The target, a DUF1492 domain-containing protein, had the sequence: MTKEELKEYTVLKDEVVQLEEQIVFWEERKTSIKSQIISDMPRAEGESKELIDILVRIEDTIKNLNKKTNKLIKKISEIEDTIESLGATERVLMRYRYIDNLKMFQIAQKMNYSERQANNIHSKALKKIA

The starting antibody Fv had the sequence: VH: QVQLVQSGAEVKKPGSSVKVSCKASGYNFDRYDIHWVRQAPGQGLEWIGVIDPERDRRAYNQKFKGRATITADKSTSTAYMELSSLRSEDTAVYYCARGFFGFSILLRGLDVWGQGTLVTVSS VL: QIQLTQSPSSLSASVGDRVTITCSASSSDEQGYWYQQKPGKAPKAWIYKADFKKSGVPSRFSGSGSGTDYTLTISSLQPEDFATYYCQQSSLNSSTFGGGTKVEIK

Folding the sequences together gives this model.
């Protein structure tokens, strides 16, 4: 598995988070419109159309979310299978780098290594899984 | 290794509060949700709530809203669940668990579980 | 709010039997998860999102289903499969577990 393939997980994860944030946003707007509708007063036609449009957007976003999540699950399984053959220290570092998206200086701090030691471990791990 | 280690068992009187800790190691704590789940003796699993530590975003099971408070301390990689106004029905093992995908409220398998904390509520 | 009906609540079967556990949700959430729990232990993630097995899960375990209905199948029951199995589904602001299925070996 290449370094570029390892980096794909973070991109997929960010897309999933963005889709979930969109769902939260539209669910909140849907709730606001429904509260206005339950009054005894007449409703403007534009509010009913907006509610329908929001419901369609939520449904479409959930469909996209399901597709991206299936890719995300597959990608993390491939990463975990690939790194399983590495030593314990290498696996922890590779998870920090490619699953948790930490920078090498952050990883070094968390693992009590110098940046040079962390970079050496990283390079060796990449060569082993190439 | 990814690990969640919880605080020890507690015995509490009715009407008091309990705060259970969950210390994470081996992964970036900020990037994953922490869920709390309980199991009364001989019973099934019951979801209490979730926190996203990076955004400090929370959701609770309606049953526990008003009594449960879930917090996180990113500097110590530790999540907490506090349950107030304890009753005998709150006697259970309380688990913390990591959300599989991080940051997702909707799409959570719980891939790593703490060892559990027995909370006993008795007079 | 998701309601999750898991069946059966318990079963007893012989080694080598095919076992099927079902989970039905009140809404179409499409995120079914399965957990194995042995007595005195925390639950373990077993199957993700209907049919993706956790690493280390034996090949005799399989998940299937979509929408509101999910199944967990053990193709040839083994003595170490004695456990309680839970399904889980979630929505935007909540999560729910099924009632559990206790599997006992005859």
């Amino acid at each position: 598995m290449t370094k570029e393939e390892l980096k794909e997980y973070t991109v997929l994860k960010d897309e999933v988070v963005q889709l979930e944030e969109q769902i939260v946003f539209w669910e909140e707007r849907k709730t606001s419109i429904k509260s206005q509708i339950i009054s005894d007063m007449p409703r403007a036609e534009g509010e009913s159309k907006e509610l329908i449009d929001i419901l369609v957007r939520i449904e479409d976003t959930i469909k996209n979310l399901n597709k991206k999540t299936n890719k995300l699950i597959k990608k993390i399984s491939e990463i975990e299978d690939t790194i399983e053959s590495l030593g314990a220290t290498e696996r922890v570092l590779m998870r920090y780098r490619y699953i948790d998206n930490l920078k090498m200086f952050q990883i070094a701090q968390k693992m009590n290594y110098s940046e040079r030691q962390a970079n050496n471990i990283h390079s060796k791990a990449l060569k082993k899984i190439a | 290794q990814v690990q969640l280690v919880q605080s020890g068992a507690e015995v509490k009187k009715p009407g008091s509060s309990v705060k259970v800790s969950c210390k994470a190691s081996g992964y970036n704590f900020d990037r994953y949700d922490i869920h709390w789940v309980r199991q009364a003796p001989g019973q099934g699993l019951e979801w209490i709530g979730v926190i996203d530590p990076e955004r400090d975003r929370r959701a609770y099971n309606q049953k526990f809203k008003g009594r449960a408070t879930i917090t996180a301390d990113k500097s110590t990689s530790t999540a907490y669940m506090e349950l107030s106004s304890l009753r005998s029905e709150d006697t259970a093992v309380y688990y913390c668990a990591r959300g599989f995908f991080g940051f997702s409220i909707l799409l959570r398998g719980l891939d790593v579980w703490g060892q559990g904390t027995l909370v006993t509520v008795s007079s | 709010q998701i309601q999750l009906t898991q069946s059966p609540s318990s079963l007893s079967a012989s080694v080598g039997d095919r076992v099927t556990i079902t989970c039905s949700a009140s809404s179409s959430d499409e995120q079914g998860y399965w957990y194995q729990q042995k007595p005195g232990k925390a639950p373990k993630a077993w199957i993700y999102k209907a049919d993706f097995k956790k690493s280390g899960v034996p090949s005799r375990f399989s998940g299937s289903g979509s929408g509101t209905d999910y199944t967990l199948t053990i193709s040839s029951l083994q003595p170490e499969d004695f456990a309680t199995y839970y399904c889980q589904q979630s929505s935007l602001n909540s999560s729910t577990f099924g009632g559990g299925t206790k599997v006992e070996i005859k």

The site was largely helical, with a hydrophobic stretch around Leu65, Leu72 and Ile73 and charged residues including Lys13, Glu20 and Asp100. Target residues carry no prefix here, while H: and L: mark the antibody's heavy and light chains, each numbered sequentially. Every structure and outcome was computed, and none was measured. Each candidate was made from, and compared with, the best design so far, called the incumbent.

## Candidate 1

H:F100V + H:L107S weakened predicted binding. In CDR-H3, H:Phe100 had rested against Ile76 and H:Leu107 against Thr69. The candidate could not be placed reliably, but both swaps shrank a hydrophobic side chain and may have left the helix less well covered.

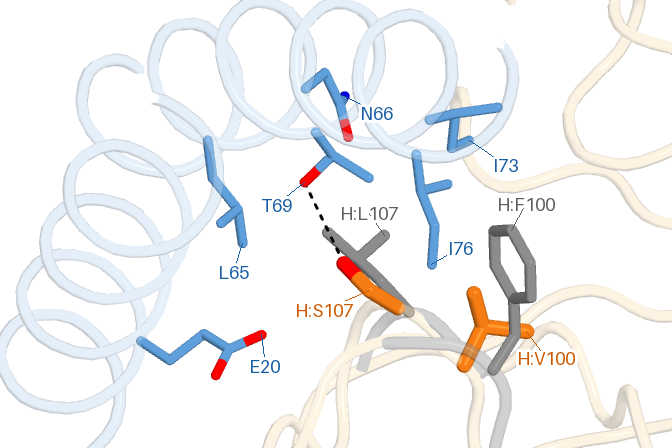
H:F100V + H:L107S near Thr69 and Ile76, with old side chains gray, new ones orange and target residues blue. Throughout, dashed lines are the polar contacts of just the one model drawn; the text counts only contacts that most of the models share.

## Candidate 2

With L:E30Q + L:F52I, the modelled interaction was essentially unchanged. L:Glu30 had only grazed Asn66, and glutamine made no lasting contact. Isoleucine took over the packing of L:Phe52 against Ile73, suggesting that this contact did not require an aromatic ring.

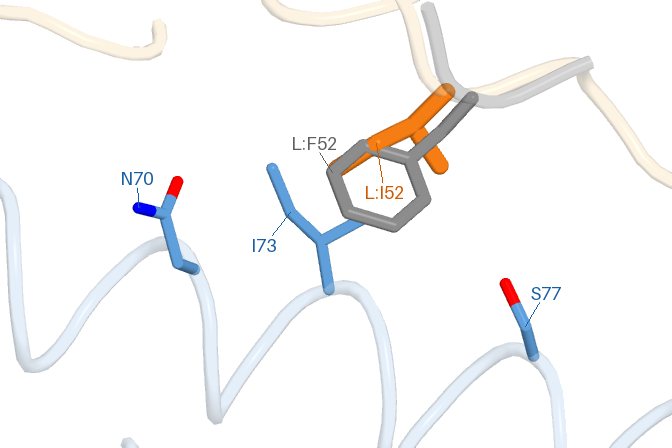
L:F52I beside Asn70, Ile73 and Ser77.

## Candidate 3

H:R55G + H:L107I was predicted to diminish binding. Glycine removed the side chain with which H:Arg55 had formed a salt bridge to Glu21, while isoleucine altered the branching of the residue lying against Thr69. No dependable pose emerged, and neither swap could be blamed alone.

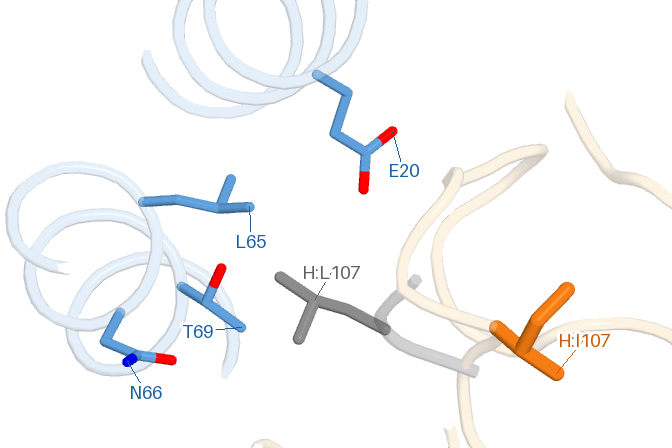
H:L107I laid onto the incumbent's pose, near Leu65 and Thr69.

## Candidate 4

By the model, H:G26V + H:L106K made the antibody less likely to bind. H:Gly26 had brushed Tyr96, and H:Leu106 had packed against Leu65. Placing a charge beside that leucine was plausibly costly, although the new contacts were uncertain and the valine may also have contributed.

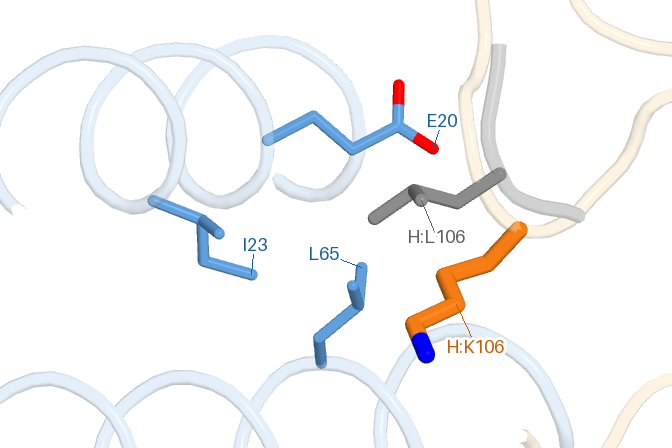
H:L106K with Glu20, Ile23 and Leu65.

## Candidate 5

Predicted binding was weaker after H:S104N + L:L92V. H:Ser104 had hydrogen-bonded to Glu20, whereas L:Leu92 had scarcely reached Ile23 and Glu27. An amide might not reproduce the geometry of the hydroxyl's bond, but the pose was too uncertain to tell.

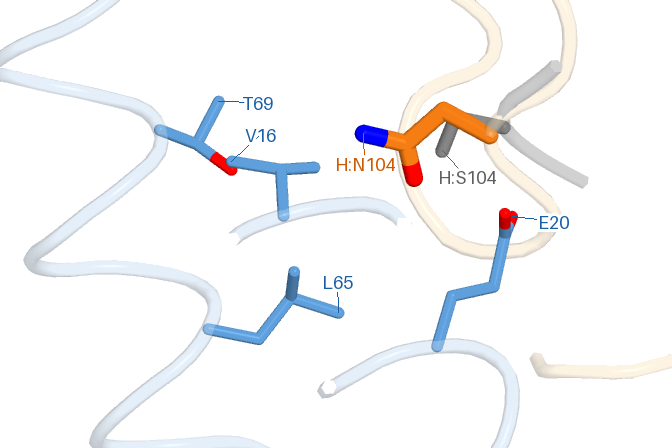
H:S104N near Val16 and Glu20.

## Candidate 6

H:F101W + L:K49N gave a weaker modelled interaction. H:Phe101 had nestled among Thr69, Leu72 and Ile73, while L:Lys49 had lain along Thr69, Asn70 and Ile73 and hydrogen-bonded to Asn70. Tryptophan may have been too bulky or asparagine too short; no reliable structure distinguished these possibilities.

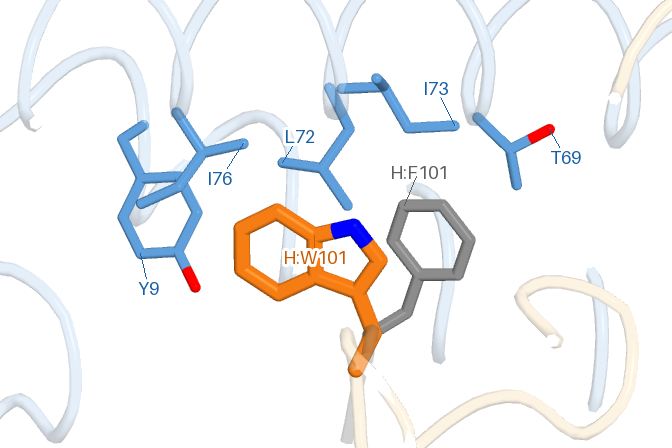
H:F101W among Thr69, Leu72 and Ile73.

## Candidate 7

H:N28T + H:R55Y left predicted binding about the same. Threonine kept the backbone hydrogen bond of H:Asn28 to Asp100, added another and reached Leu102, while tyrosine gave up the Glu21 salt bridge. Elsewhere, H:Arg31 gained a hydrogen bond to the Asp100 backbone, and L:Lys49 gained bonds to Asn66 and Thr69. Either gains offset the loss, or the bridge mattered little.

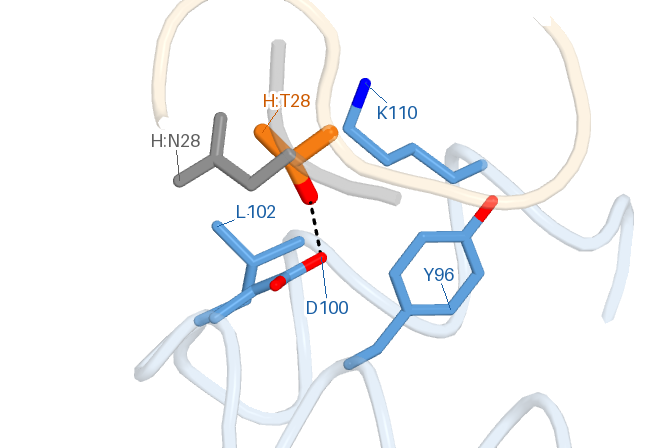
H:N28T beside Asp100 and Leu102.

## Candidate 8

The modelled interaction got weaker with H:S104V + H:L107N. Valine lacked the hydroxyl for bonding to Glu20, and asparagine put a polar group where leucine had met Thr69. The new contacts were unresolved, but a third setback involving H:Leu107 suggested a preference for leucine, though none isolated it.

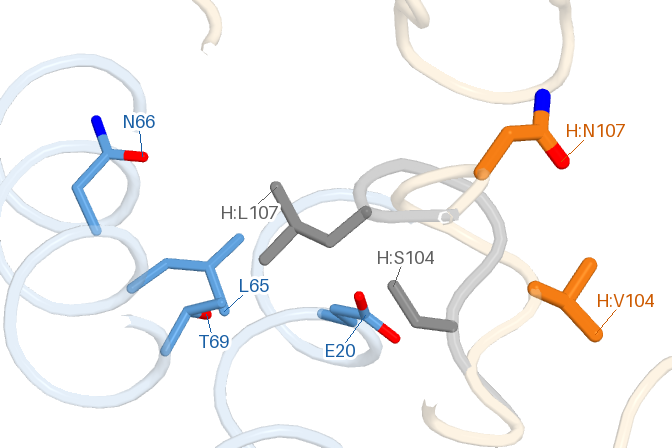
H:S104V + H:L107N laid onto the incumbent's pose, near Glu20 and Thr69.

## Candidate 9

H:R55K + H:S104R made little difference to predicted binding. Lysine conserved the positive charge and the Glu21 salt bridge. H:Arg104 traded serine's hydrogen bond to Glu20 for packing against Val24, so that bond appeared replaceable.

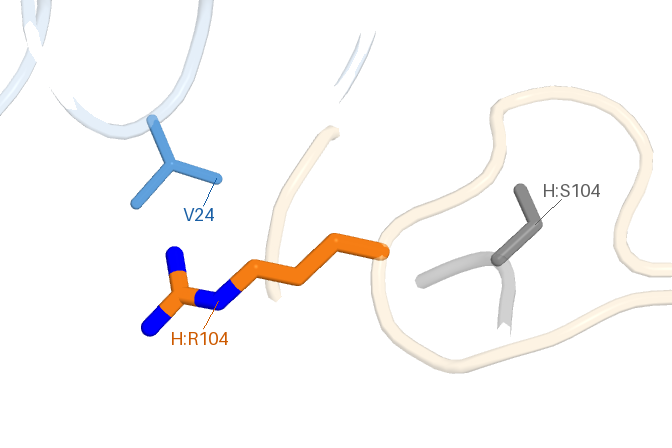
H:S104R beside Val24, with the incumbent laid onto the new pose.

## Candidate 10

H:R55G + L:K49E was predicted to diminish binding sharply. The swaps removed the partner of Glu21 and reversed the charge of the residue bonded to Asn70. Losing two positive charges and adding a negative one may have suited this partly acidic site poorly, though no trustworthy pose was available to confirm it.

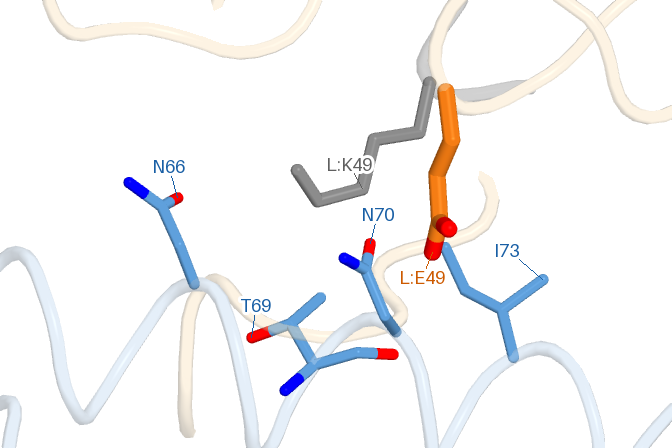
L:K49E laid onto the incumbent's pose, near Asn70 and Ile73.

## Candidate 11

The antibody carrying H:R31E + L:K49N was less likely to bind, by the model. H:Arg31 had sat near the like-charged Lys13, so glutamate might have relieved a repulsion. Any benefit was perhaps outweighed by shortening L:Lys49, as in candidate 6, but the resulting contacts could not be established.

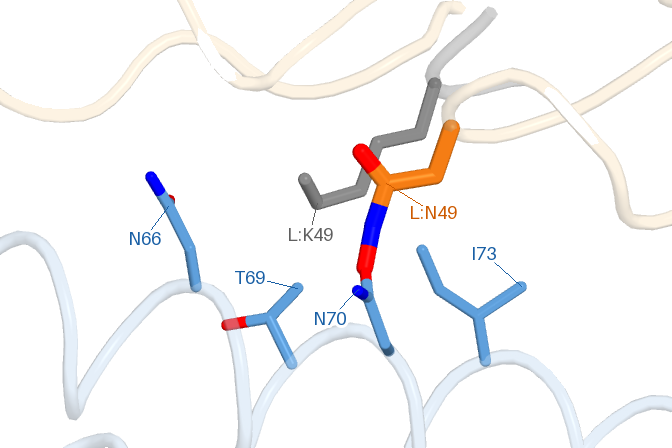
L:K49N with Thr69, Asn70 and Ile73.

## Candidate 12

Predicted binding held roughly level with H:N28W + H:R55Y. Tryptophan retained the backbone hydrogen bond to Asp100 and extended the packing to Leu102, while tyrosine again found no steady partner in place of Glu21. Position H:28 evidently had room for a large ring.

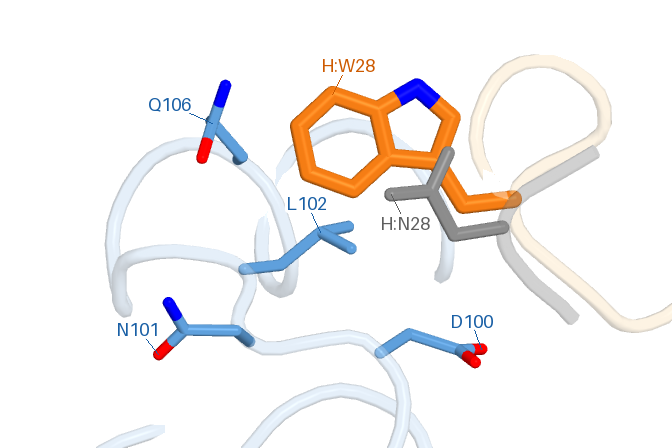
H:N28W near Asp100, Asn101 and Leu102.

## Candidate 13

L:K49Q + L:F52R left the modelled interaction about as strong as before. Glutamine still hydrogen-bonded to Asn70 and touched Ile73, but arginine exchanged phenylalanine's Ile73 contact for the like-charged Lys74. The pose shifted, adding CDR-H3 packing against Asn66 and Thr69 while losing two hydrogen bonds to Asp100 and the Glu21 bridge. The starting design remained the incumbent.

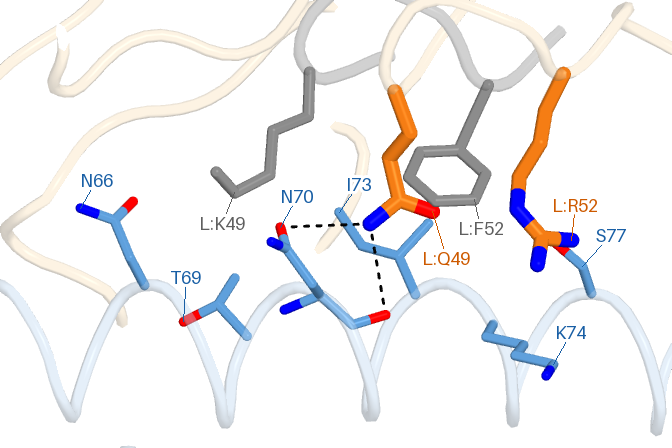
L:K49Q + L:F52R near Asn70, Ile73 and Lys74.

## Candidate 14

H:I105L + H:R108W was predicted to boost binding, and the candidate became the incumbent. H:Ile105 had only skimmed Glu20, whereas leucine packed against Glu20 and Val24 and made a backbone hydrogen bond to Glu20. Neither residue at H:108 held a steady contact. H:Phe101 gained a backbone bond to Lys13, and the Glu21 bridge was lost. The loop seemed better seated, through either swap or both.

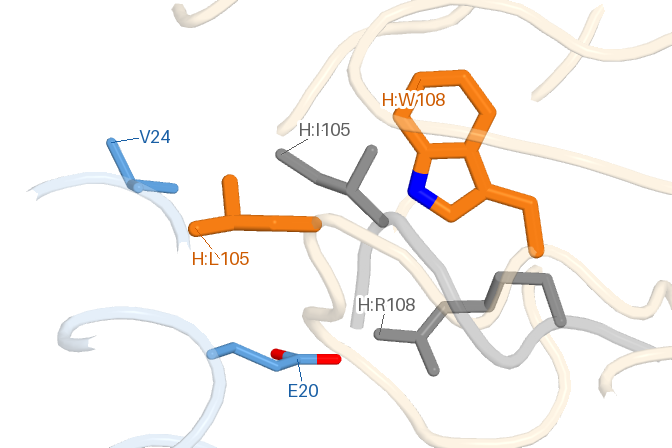
H:I105L + H:R108W with Glu20 and Val24.

## Candidate 15

Predicted binding was far weaker with L:Q31Y + L:D51K. In the incumbent, L:Gln31 made only glancing contact with Asn66, and L:Asp51 had no stable target partner. These sparse contacts did not explain so large a loss, and the candidate had no reliable pose.

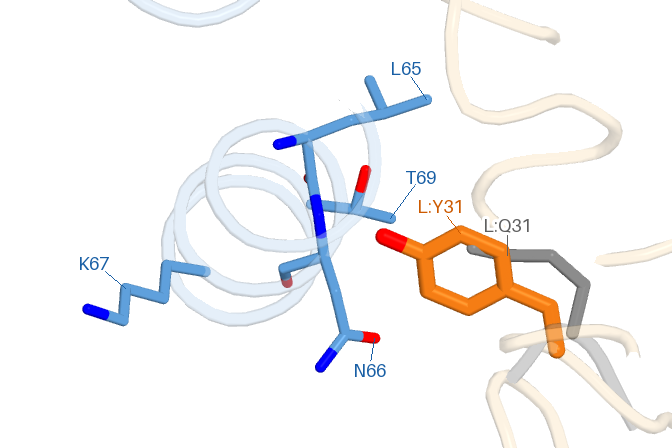
L:Q31Y laid onto the incumbent's pose, near Asn66 and Lys67.

## Candidate 16

H:N28F + H:G102P strengthened the modelled interaction, and both swaps were carried forward. Phenylalanine preserved asparagine's contacts with Asp100 and Leu102 and also reached Lys110. Where glycine had merely brushed Lys13, H:Pro102 took over the backbone hydrogen bond from H:Phe101. H:Trp108 now bonded to Glu20 and packed against Leu65, and H:Arg31 bonded to the Asp100 backbone. Broader packing and a stiffer loop could both have helped.

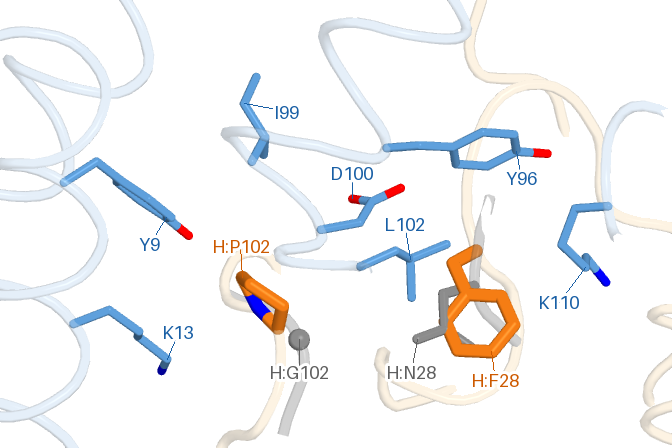
H:N28F + H:G102P with Lys13, Asp100, Leu102 and Lys110.

## Candidate 17

With H:F100L + H:F103D, predicted binding was stronger, and the pair was retained. Leucine kept the Ile73 contact but relinquished Ile76. H:Phe103 had lightly touched Lys13, Val17 and Glu20, whereas aspartate formed a salt bridge with Lys13. L:Ser55 also gained a hydrogen bond to Asp81. Charge pairing was a plausible cause, though the swaps were not separated.

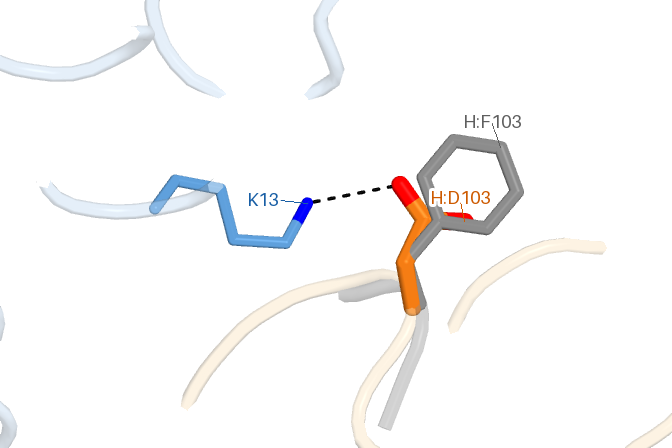
H:F103D beside Lys13.

## The resulting design

Candidate 17 was the best overall, combining H:N28F + H:F100L + H:G102P + H:F103D + H:I105L + H:R108W. Its interface was modelled with confidence, and its predicted binding was far stronger than that of the starting design.

Its sequence was: VH: QVQLVQSGAEVKKPGSSVKVSCKASGYFFDRYDIHWVRQAPGQGLEWIGVIDPERDRRAYNQKFKGRATITADKSTSTAYMELSSLRSEDTAVYYCARGLFPDSLLLWGLDVWGQGTLVTVSS VL: QIQLTQSPSSLSASVGDRVTITCSASSSDEQGYWYQQKPGKAPKAWIYKADFKKSGVPSRFSGSGSGTDYTLTISSLQPEDFATYYCQQSSLNSSTFGGGTKVEIK

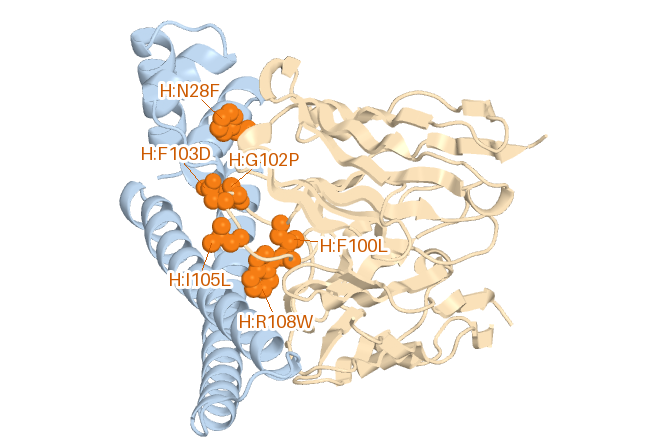
The final complex, with the target pale blue, the binder pale orange and the changed side chains as orange spheres.

The predictions favored a CDR-H3 that combined hydrophobic packing with specific polar bonds. H:Leu100, H:Phe101 and H:Trp108 covered the helix from Leu65 to Ile73. An acidic residue at H:103 and the backbone of H:Pro102 engaged Lys13, while Glu20 accepted hydrogen bonds from H:Trp108 and the backbones of H:Leu105 and H:Leu106. Around Asp100, the favored arrangement used an aromatic ring at H:28, with hydrogen bonds from its backbone, H:Arg31 and H:Tyr32. On the light chain, a long polar side chain at L:49, lysine or glutamine, suited the surface near Asn70, and a hydrophobic one at L:52 maintained contact with Ile73. The Glu21 salt bridge appeared dispensable.

The predictions argued against asparagine or glutamate at L:49, glycine at H:55, asparagine or valine at H:104, lysine at H:106 and replacement of H:Leu107. Because every swap was tested with a partner, each of these single-position preferences remained an inference.